User: This minibinder is designed against a DUF7674 domain-containing protein. How does it sit?

Target: MIADHFLGQLLDRVPETRAGLEEMYEDEDADGDGGAPIEALPASDTDLDLYGILLDGLVRPVLQPALAAPERDEDLLRRCFGFVEEVYEVDTQYTRGAVYFQVLESLLDAREYLDNAVPFLRGNLREPVSKMLRNYEVEGYEDGLPPL

Starting binder: RRRRRIERFIEIIARMIERLEARLERSGGGSNAADLRRRIKRLKAILAAALDDDPESEDTLKDIIRELESIRKEL

This is the structural model for those sequences.
């Protein structure tokens, strides 16, 4: 179970997200050149940024490029979706909304993202993805995800 | 900086609204479509007002996100 420290959990599970997360917080105006590592930022503040953490830390700089890569990095993709599963498991309107809007819907930005993500959409993500696919009437997925 | 954080929330909300409107246009939203469109229109107006540099803008943007999450659950 993820304790409320999504930033630290993401960096631990998917360290590839560091550059995007550092850019995201680079513009955070702190007096002086604090320069403290982003891990040191209070979870009470950074957990409120889950939508941004998922979009600008994980999805845009890491997940979508990995889904589009000519050779699939299965370990990276498993770690990405593993983290997403853990966020979804926290089971609040906020965490499930953030996962849905930032991660799951981003798979619809390109057909290849969706197709290449299918083998990694497991566990507690299968139902919400299948519902999304049916609701959008995605060609080839009109009945949701194929069976495992 | 609070202003840059607010700008990020605004971008995220705009993206959420765009996706929900596309979803509503595609599926029609069933019997609740008119209600959902009115709620989205109201949220867009609130978002536009939040572009002013108001000390309470972050709380308003979080409320908009919460409402968009609720609208999504009804679709």
């Amino acid at each position: 179970m993820i304790a409320d420290h999504f930033l630290g959990q993401l960096l631990d599970r998917v360290p590839e997200t560091r550059a995007g997360l550092e850019e995201m917080y680079e513009d955070e105006d702190a007096d002086g050149d604090g320069g403290a590592p982003i891990e040191a930022l209070p979870a009470s503040d950074t957990d409120l940024d889950l939508y941004g953490i998922l979009l600008d830390g994980l999805v845009r700089p890491v997940l979508q490029p990995a889904l589009a890569a000519p050779e699939r990095d299965e370990d990276l993709l498993r770690r990405c979706f593993g983290f997403v599963e853990e966020v979804y498991e926290v089971d609040t309107q906020y965490t499930r909304g953030a996962v849905y809007f930032q991660v799951l819907e981003s798979l619809l930005d390109a057909r290849e993202y969706l197709d290449n993500a299918v083998p990694f959409l497991r566990g507690n993500l299968r139902e919400p993805v299948s519902k999304m696919l049916r609701n959008y009437e995605v060609e080839g997925y009109e009945d949701g995800l194929p069976p495992l | 900086r609070r202003r840059r954080r607010i700008e990020r929330f605004i971008e995220i909300i705009a993206r959420m609204i765009e996706r929900l409107e596309a979803r509503l246009e595609r599926s029609g939203g069933g019997s609740n479509a008119a209600d959902l469109r009115r709620r989205i229109k109201r949220l867009k107006a609130i978002l536009a007002a939040a572009l002013d540099d108001d000390p309470e803008s972050e709380d308003t943007l979080k409320d908009i996100i919460r409402e968009l999450e609720s609208i999504r659950k009804e679709l």

Model: Binder helix 1 runs from the target's acidic D27, E28 and D49, past aromatic Y51 and F101, to Y136. Helix 3 lies alongside, against target Y51, Q93, Y100 and F101. All structures and binding outcomes here come from computed models, not measurements.

User: Does the binder replacement I12L strengthen binding?

Model: No, predicted binding gets much weaker. I12, in helix 1, packs against target Y51; with leucine, no reliable complex emerges. Both are hydrophobic, so isoleucine's branching probably matters to the fit.

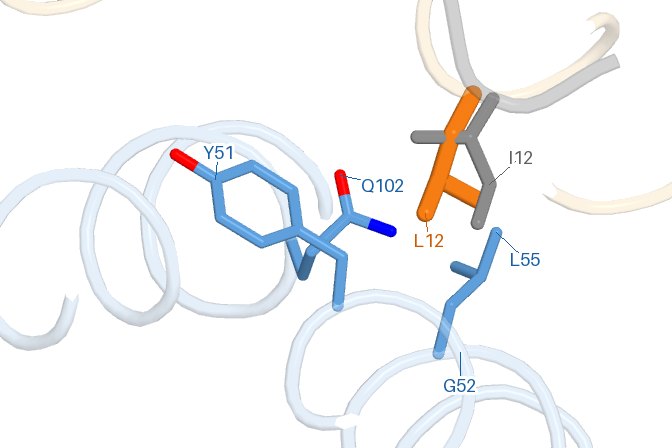
I12L near target Y51 and L55, with the old side chain gray, the new orange and target residues blue. Throughout, dashed lines are the polar contacts of just the one model drawn; a bond that most other predictions lack is treated as absent in the text.

User: I'm tempted to drop R23K+R66Q. Would I miss a better binder?

Model: No, predicted binding declines sharply, with no dependable pose. In helix 1, R23 hydrogen-bonds to target Y100 and rests against N135 and Y136; in helix 3, R66 has a backbone-mediated hydrogen bond with target Q93. Either replacement could be responsible.

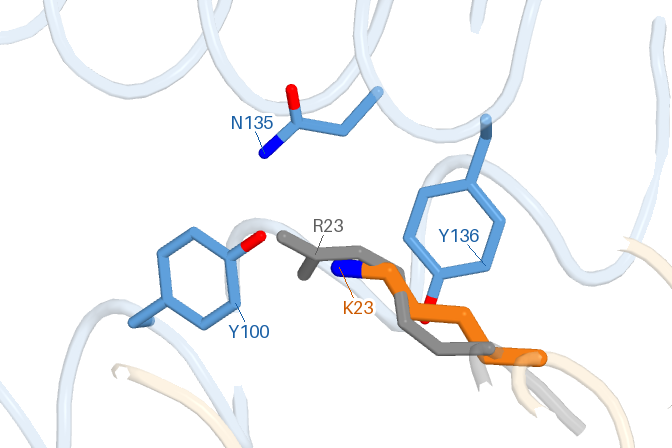
R23K beside target Y100, N135 and Y136.

User: Evaluate the effect of K73R on affinity.

Model: Predicted affinity decreases. Both residues only graze target Q93 from helix 3, but binder R66 loses its bond to Q93 and E69 its packing there. The bulkier arginine may disturb these neighbors.

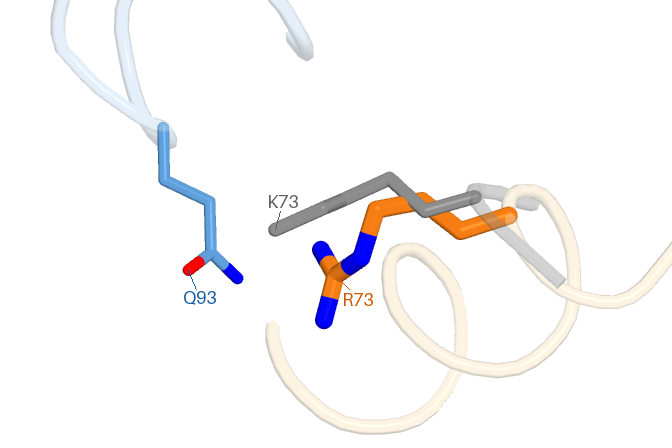
K73R beside target Q93.

User: Classify R72Y as affinity-enhancing, affinity-reducing or neutral.

Model: Neutral, as modeled. Tyrosine lies against target Y100 and F101 just as arginine does, suggesting this helix 3 position needs no positive charge. The starting design remains the current lead.

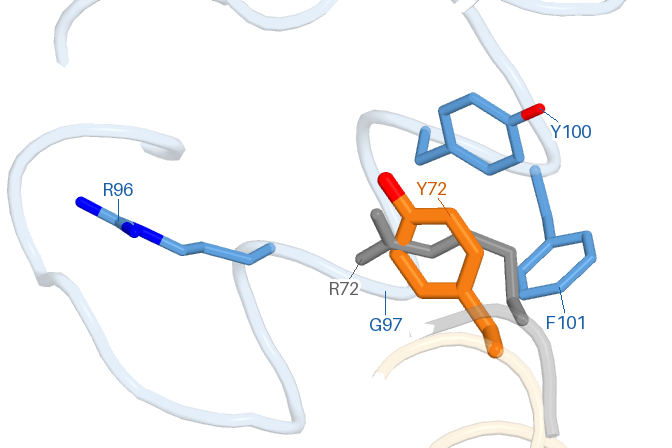
R72Y beside target Y100 and F101.

User: Does R15N strengthen binding?

Model: No, predicted binding is far weaker, and the placement becomes uncertain. R15, in helix 1, forms a salt bridge with target D109 despite sitting near positive R60. R72Y loses that bridge harmlessly, so arginine's length may also count.

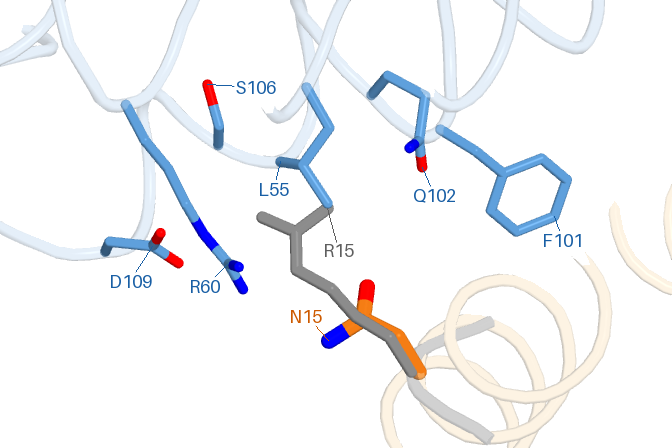
R15N near target R60 and D109.

User: Would skipping E11I+K62I mean missing a better binder?

Model: No, binding is predicted to decline. In helix 1, I11 gives up glutamate's salt bridge with target R60. In helix 3, I62 packs against target L48, which lysine only brushes. The added hydrophobic contact brings no net benefit, though the replacements' separate effects are unknown.

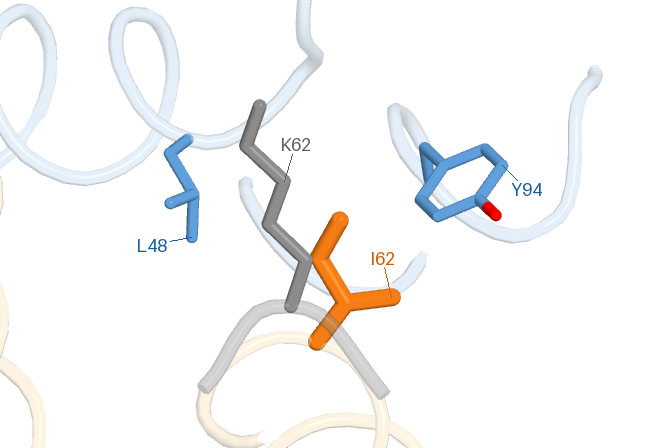
K62I near target L48 and Y94.

User: How does F9D affect affinity?

Model: Predicted affinity increases, making this the current lead. F9, in helix 1, scarcely reaches target L48, and aspartate makes no lasting contact. Binder R4 gains packing against target E26, but the contacts don't clearly explain the improvement.

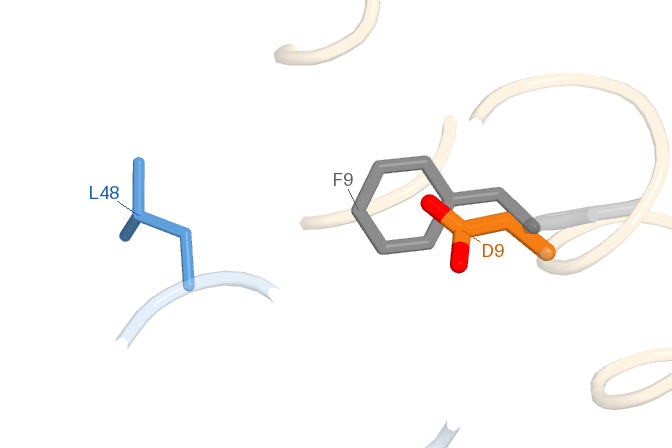
F9D near target L48.

User: How would you classify R5N?

Model: Strongly affinity-reducing in the prediction. In the current lead, R5 of helix 1 forms salt bridges with target D45 and D49. Asparagine makes neither, and the binder shifts. This acidic patch seems to need a long, positive side chain.

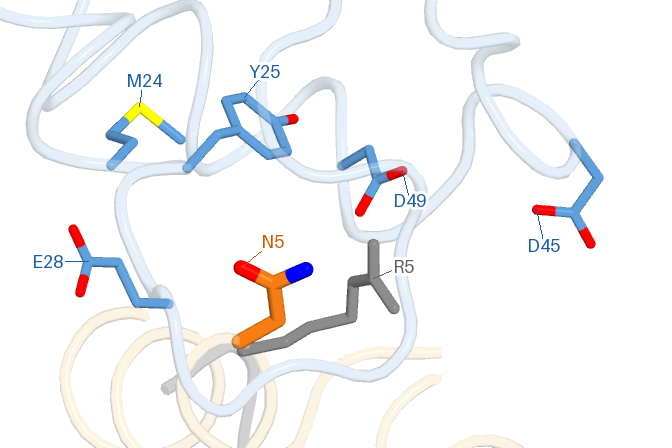
R5N near target E28, D45 and D49.

User: Does R66E+E69F strengthen binding?

Model: No, predicted binding falls steeply, without a credible pose. Both sit in helix 3, where R66 bonds to target Q93, and E69 hydrogen-bonds to and packs against target Y51 and Q93. Phenylalanine's side chain cannot make those bonds, but the charge reversal at 66 could also contribute.

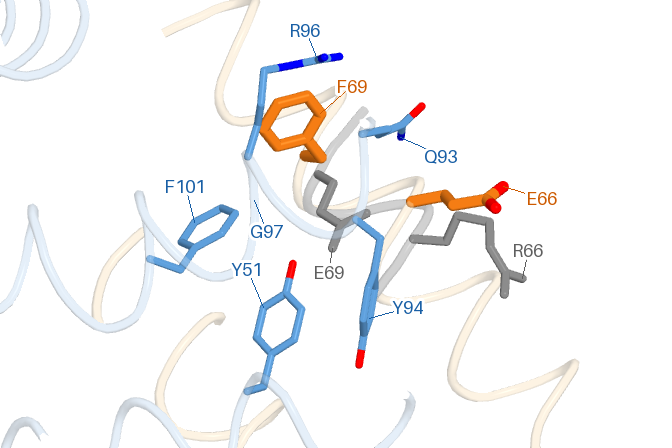
R66E+E69F near target Y51, Q93 and Y94.

User: If I drop I65H, do I miss a better binder?

Model: No, it is expected to bind far worse and has no trustworthy pose. I65 packs against target Y51 from helix 3, and a flat, polar histidine probably suits that hydrophobic contact poorly.

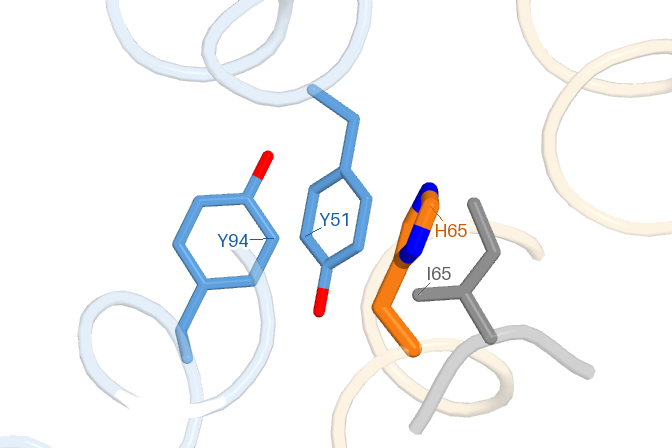
I65H beside target Y51 and Y94.

User: Evaluate M16N.

Model: Predicted affinity decreases greatly, and the model cannot place the binder reliably. M16, in helix 1, touches both target Y51 and F101. Short, polar asparagine likely cannot fill the space between those rings as flexible methionine does.

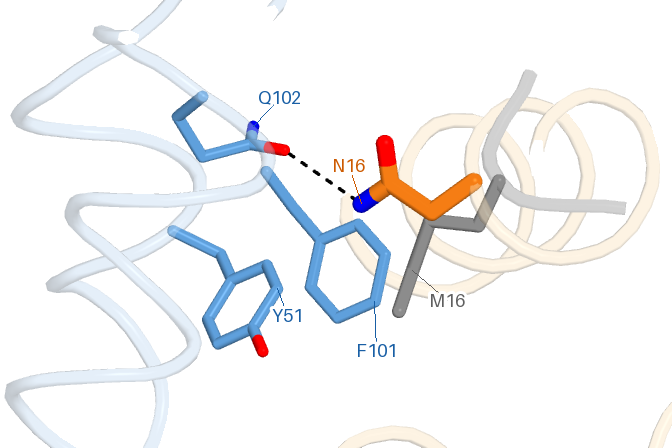
M16N beside target Y51, F101 and Q102.

User: Classify R15Q+L20M.

Model: Strongly affinity-reducing, as computed. In helix 1, Q15 trades the salt bridge with target D109 for a hydrogen bond to R60, while M20 keeps leucine's contact with target F101. The binder shifts, and its R5 loses target D45 and D49. R15N makes position 15 the suspect, but L20M isn't tested alone.

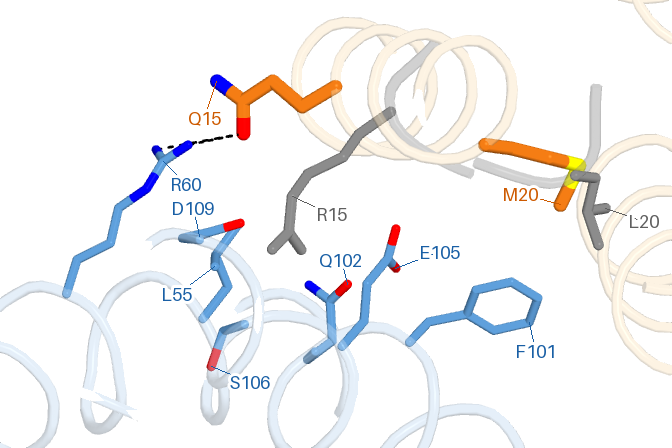
R15Q+L20M near target R60, F101 and D109.

User: Does R8Q strengthen binding?

Model: No, predicted binding gets much weaker, with no convincing complex. R8, in helix 1, lies against target M24 and hydrogen-bonds to its backbone. Glutamine may lack the reach, or the charge suited to this acidic neighborhood.

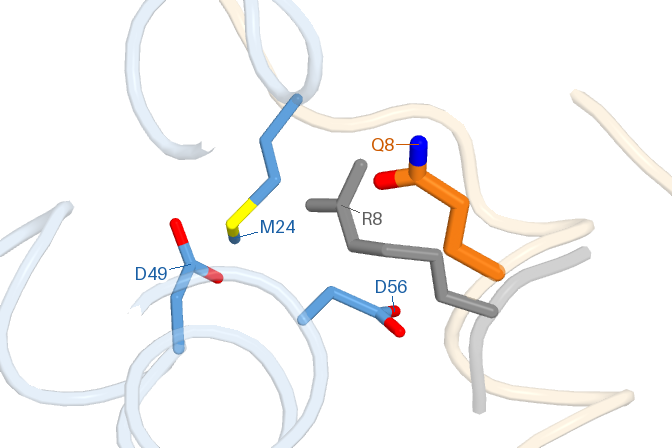
R8Q near target M24, D49 and D56.

User: I'm tempted to drop R23V. Would I miss a better binder?

Model: Yes, keep it; it is predicted to bind better and joins F9D in the current lead. Valine retains arginine's packing against target N135 and Y136, so a compact hydrophobic residue apparently suffices. Binder R8 loses its hydrogen bond to target M24, suggesting that bond is dispensable.

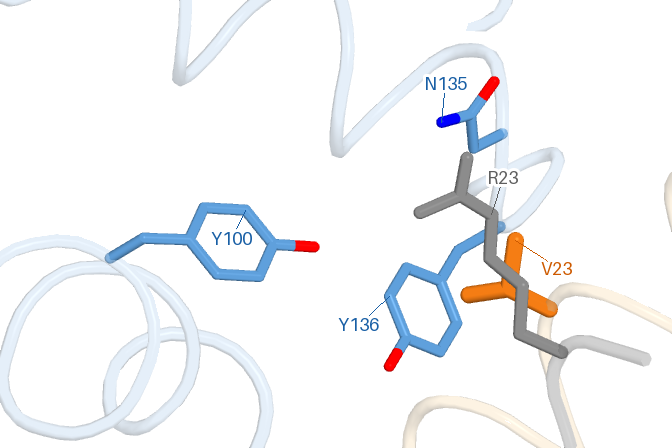
R23V beside target Y100, N135 and Y136.

User: Evaluate the effect of R19E+R26F.

Model: Predicted affinity drops sharply, leaving the pose uncertain. In helix 1, R19 bonds with target E105, D109 and Y136, while R26 rests on Y136. Glutamate at 19 would face two acidic residues, so repulsion is plausible, although R26F may share the responsibility.

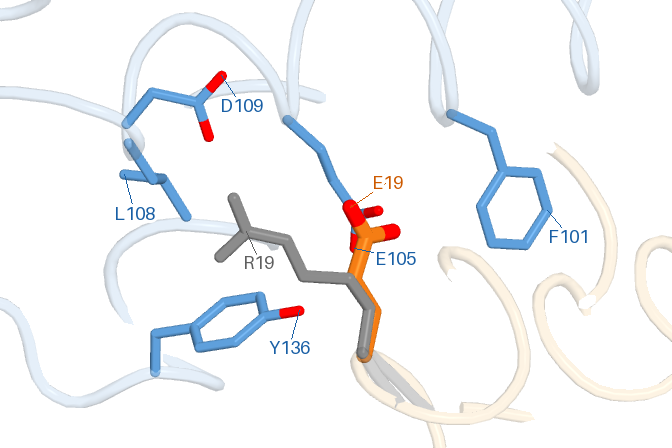
R19E overlaid on the earlier pose, near target E105, D109 and Y136.

User: Classify L51E+R72N.

Model: Affinity-enhancing in the prediction, so both join the current lead. Binder position 51, in a loop, makes no lasting target contact either way. N72 keeps arginine's packing against target Y100 and F101. Binder R26 gains contact with target E137, while E11 loses its bridge to target R60. Neither replacement can be credited alone.

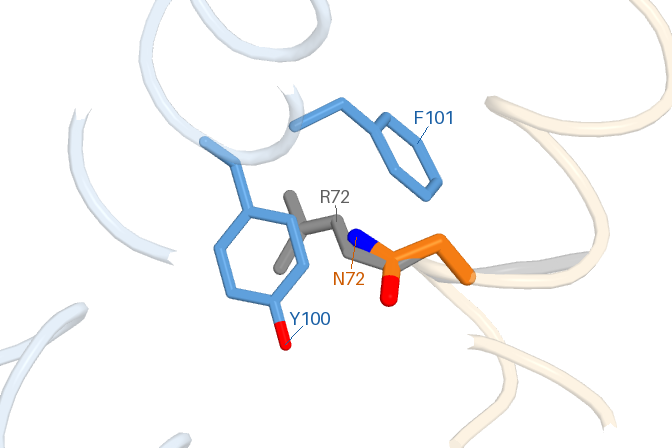
R72N beside target Y100 and F101.

User: Does R4E+N72H strengthen binding?

Model: No, predicted binding gets weaker. R4, in helix 1, hydrogen-bonds to the backbone of target E26; glutamate loses that bond and puts negative charge near target D27. H72 still meets target Y100 and F101. Repulsion at position 4 is the likelier cause, though it isn't isolated.

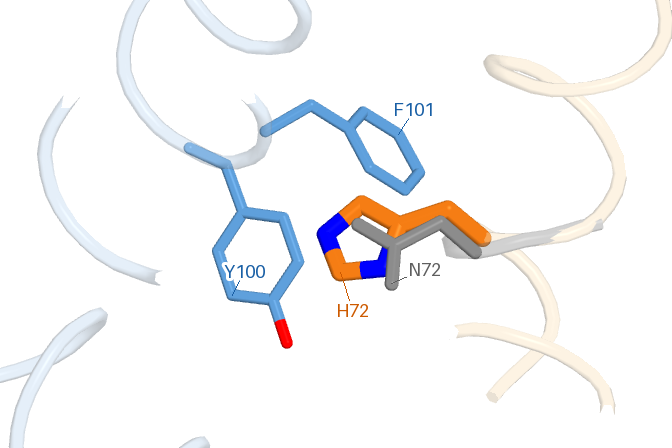
N72H beside target Y100 and F101.

User: Would dropping R15D+M16K cost me a better binder?

Model: No, predicted binding declines steeply, with no reliable pose. In the current lead, R15 lies near target R60 without bridging to D109, and M16 packs against target Y51 and F101. Aspartate might seem to suit R60, but it shortens position 15, while lysine brings charge into a hydrophobic contact. Either could hurt.

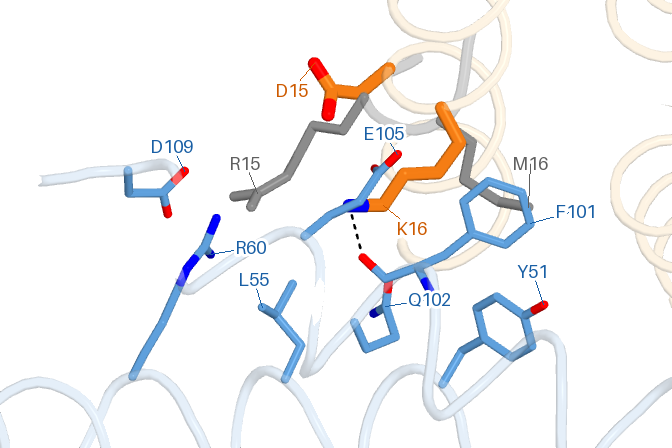
R15D+M16K near target Y51, R60, F101 and D109.

User: What does R1S+A34Q do to affinity?

Model: There is no discernible predicted effect, so neither is carried forward. At the binder's tip, S1 just brushes target D27, where arginine has no lasting contact. Position 34, in helix 2, stays clear of the target with either residue.

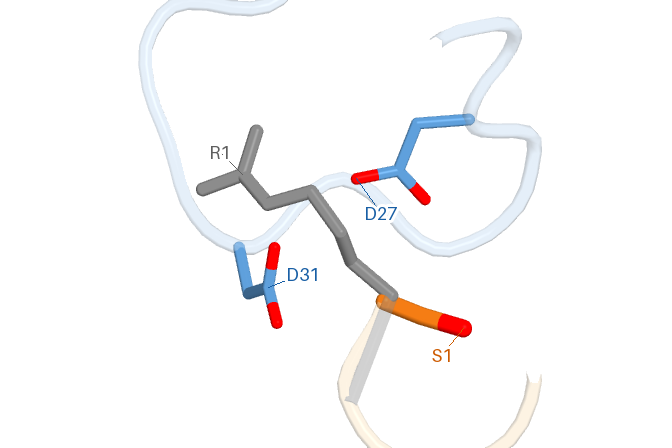
R1S near target D27 and D31.

User: Which design is best overall, and what does this target want?

Model: The best carries F9D+R23V+L51E+R72N. It has a confidently modeled interface and is predicted to bind far better than the start.

Final binder: RRRRRIERDIEIIARMIERLEAVLERSGGGSNAADLRRRIKRLKAILAAAEDDDPESEDTLKDIIRELESINKEL

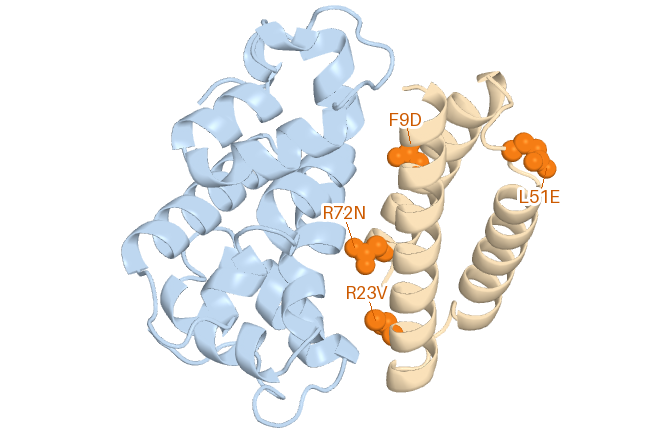
The final complex, target pale blue and binder pale orange, with changed side chains as orange spheres.

The predictions favor a hydrophobic center, with binder I12, M16 and I65 against target Y51, and M16 and L20 against target F101. Shape appears to matter, since even leucine at 12 is disfavored. Beside this center, binder E69 supplies hydrogen bonds to target Y51 and Q93, though it is only replaced in a pair.

Along helix 1, they favor arginine at 5, facing target D45 and D49, and at 8 and 15. Paired replacements also support keeping R4 near target D27 and R19 near target E105. Elsewhere arginine is optional: valine suits 23, and 72 accepts tyrosine or, alongside L51E, asparagine. Peripheral position 9 favors aspartate over phenylalanine.

The changes to avoid, on these predictions, are polar residues in the hydrophobic center, shorter side chains at 5, 8 and 15, and negative charges facing the target's acidic patches.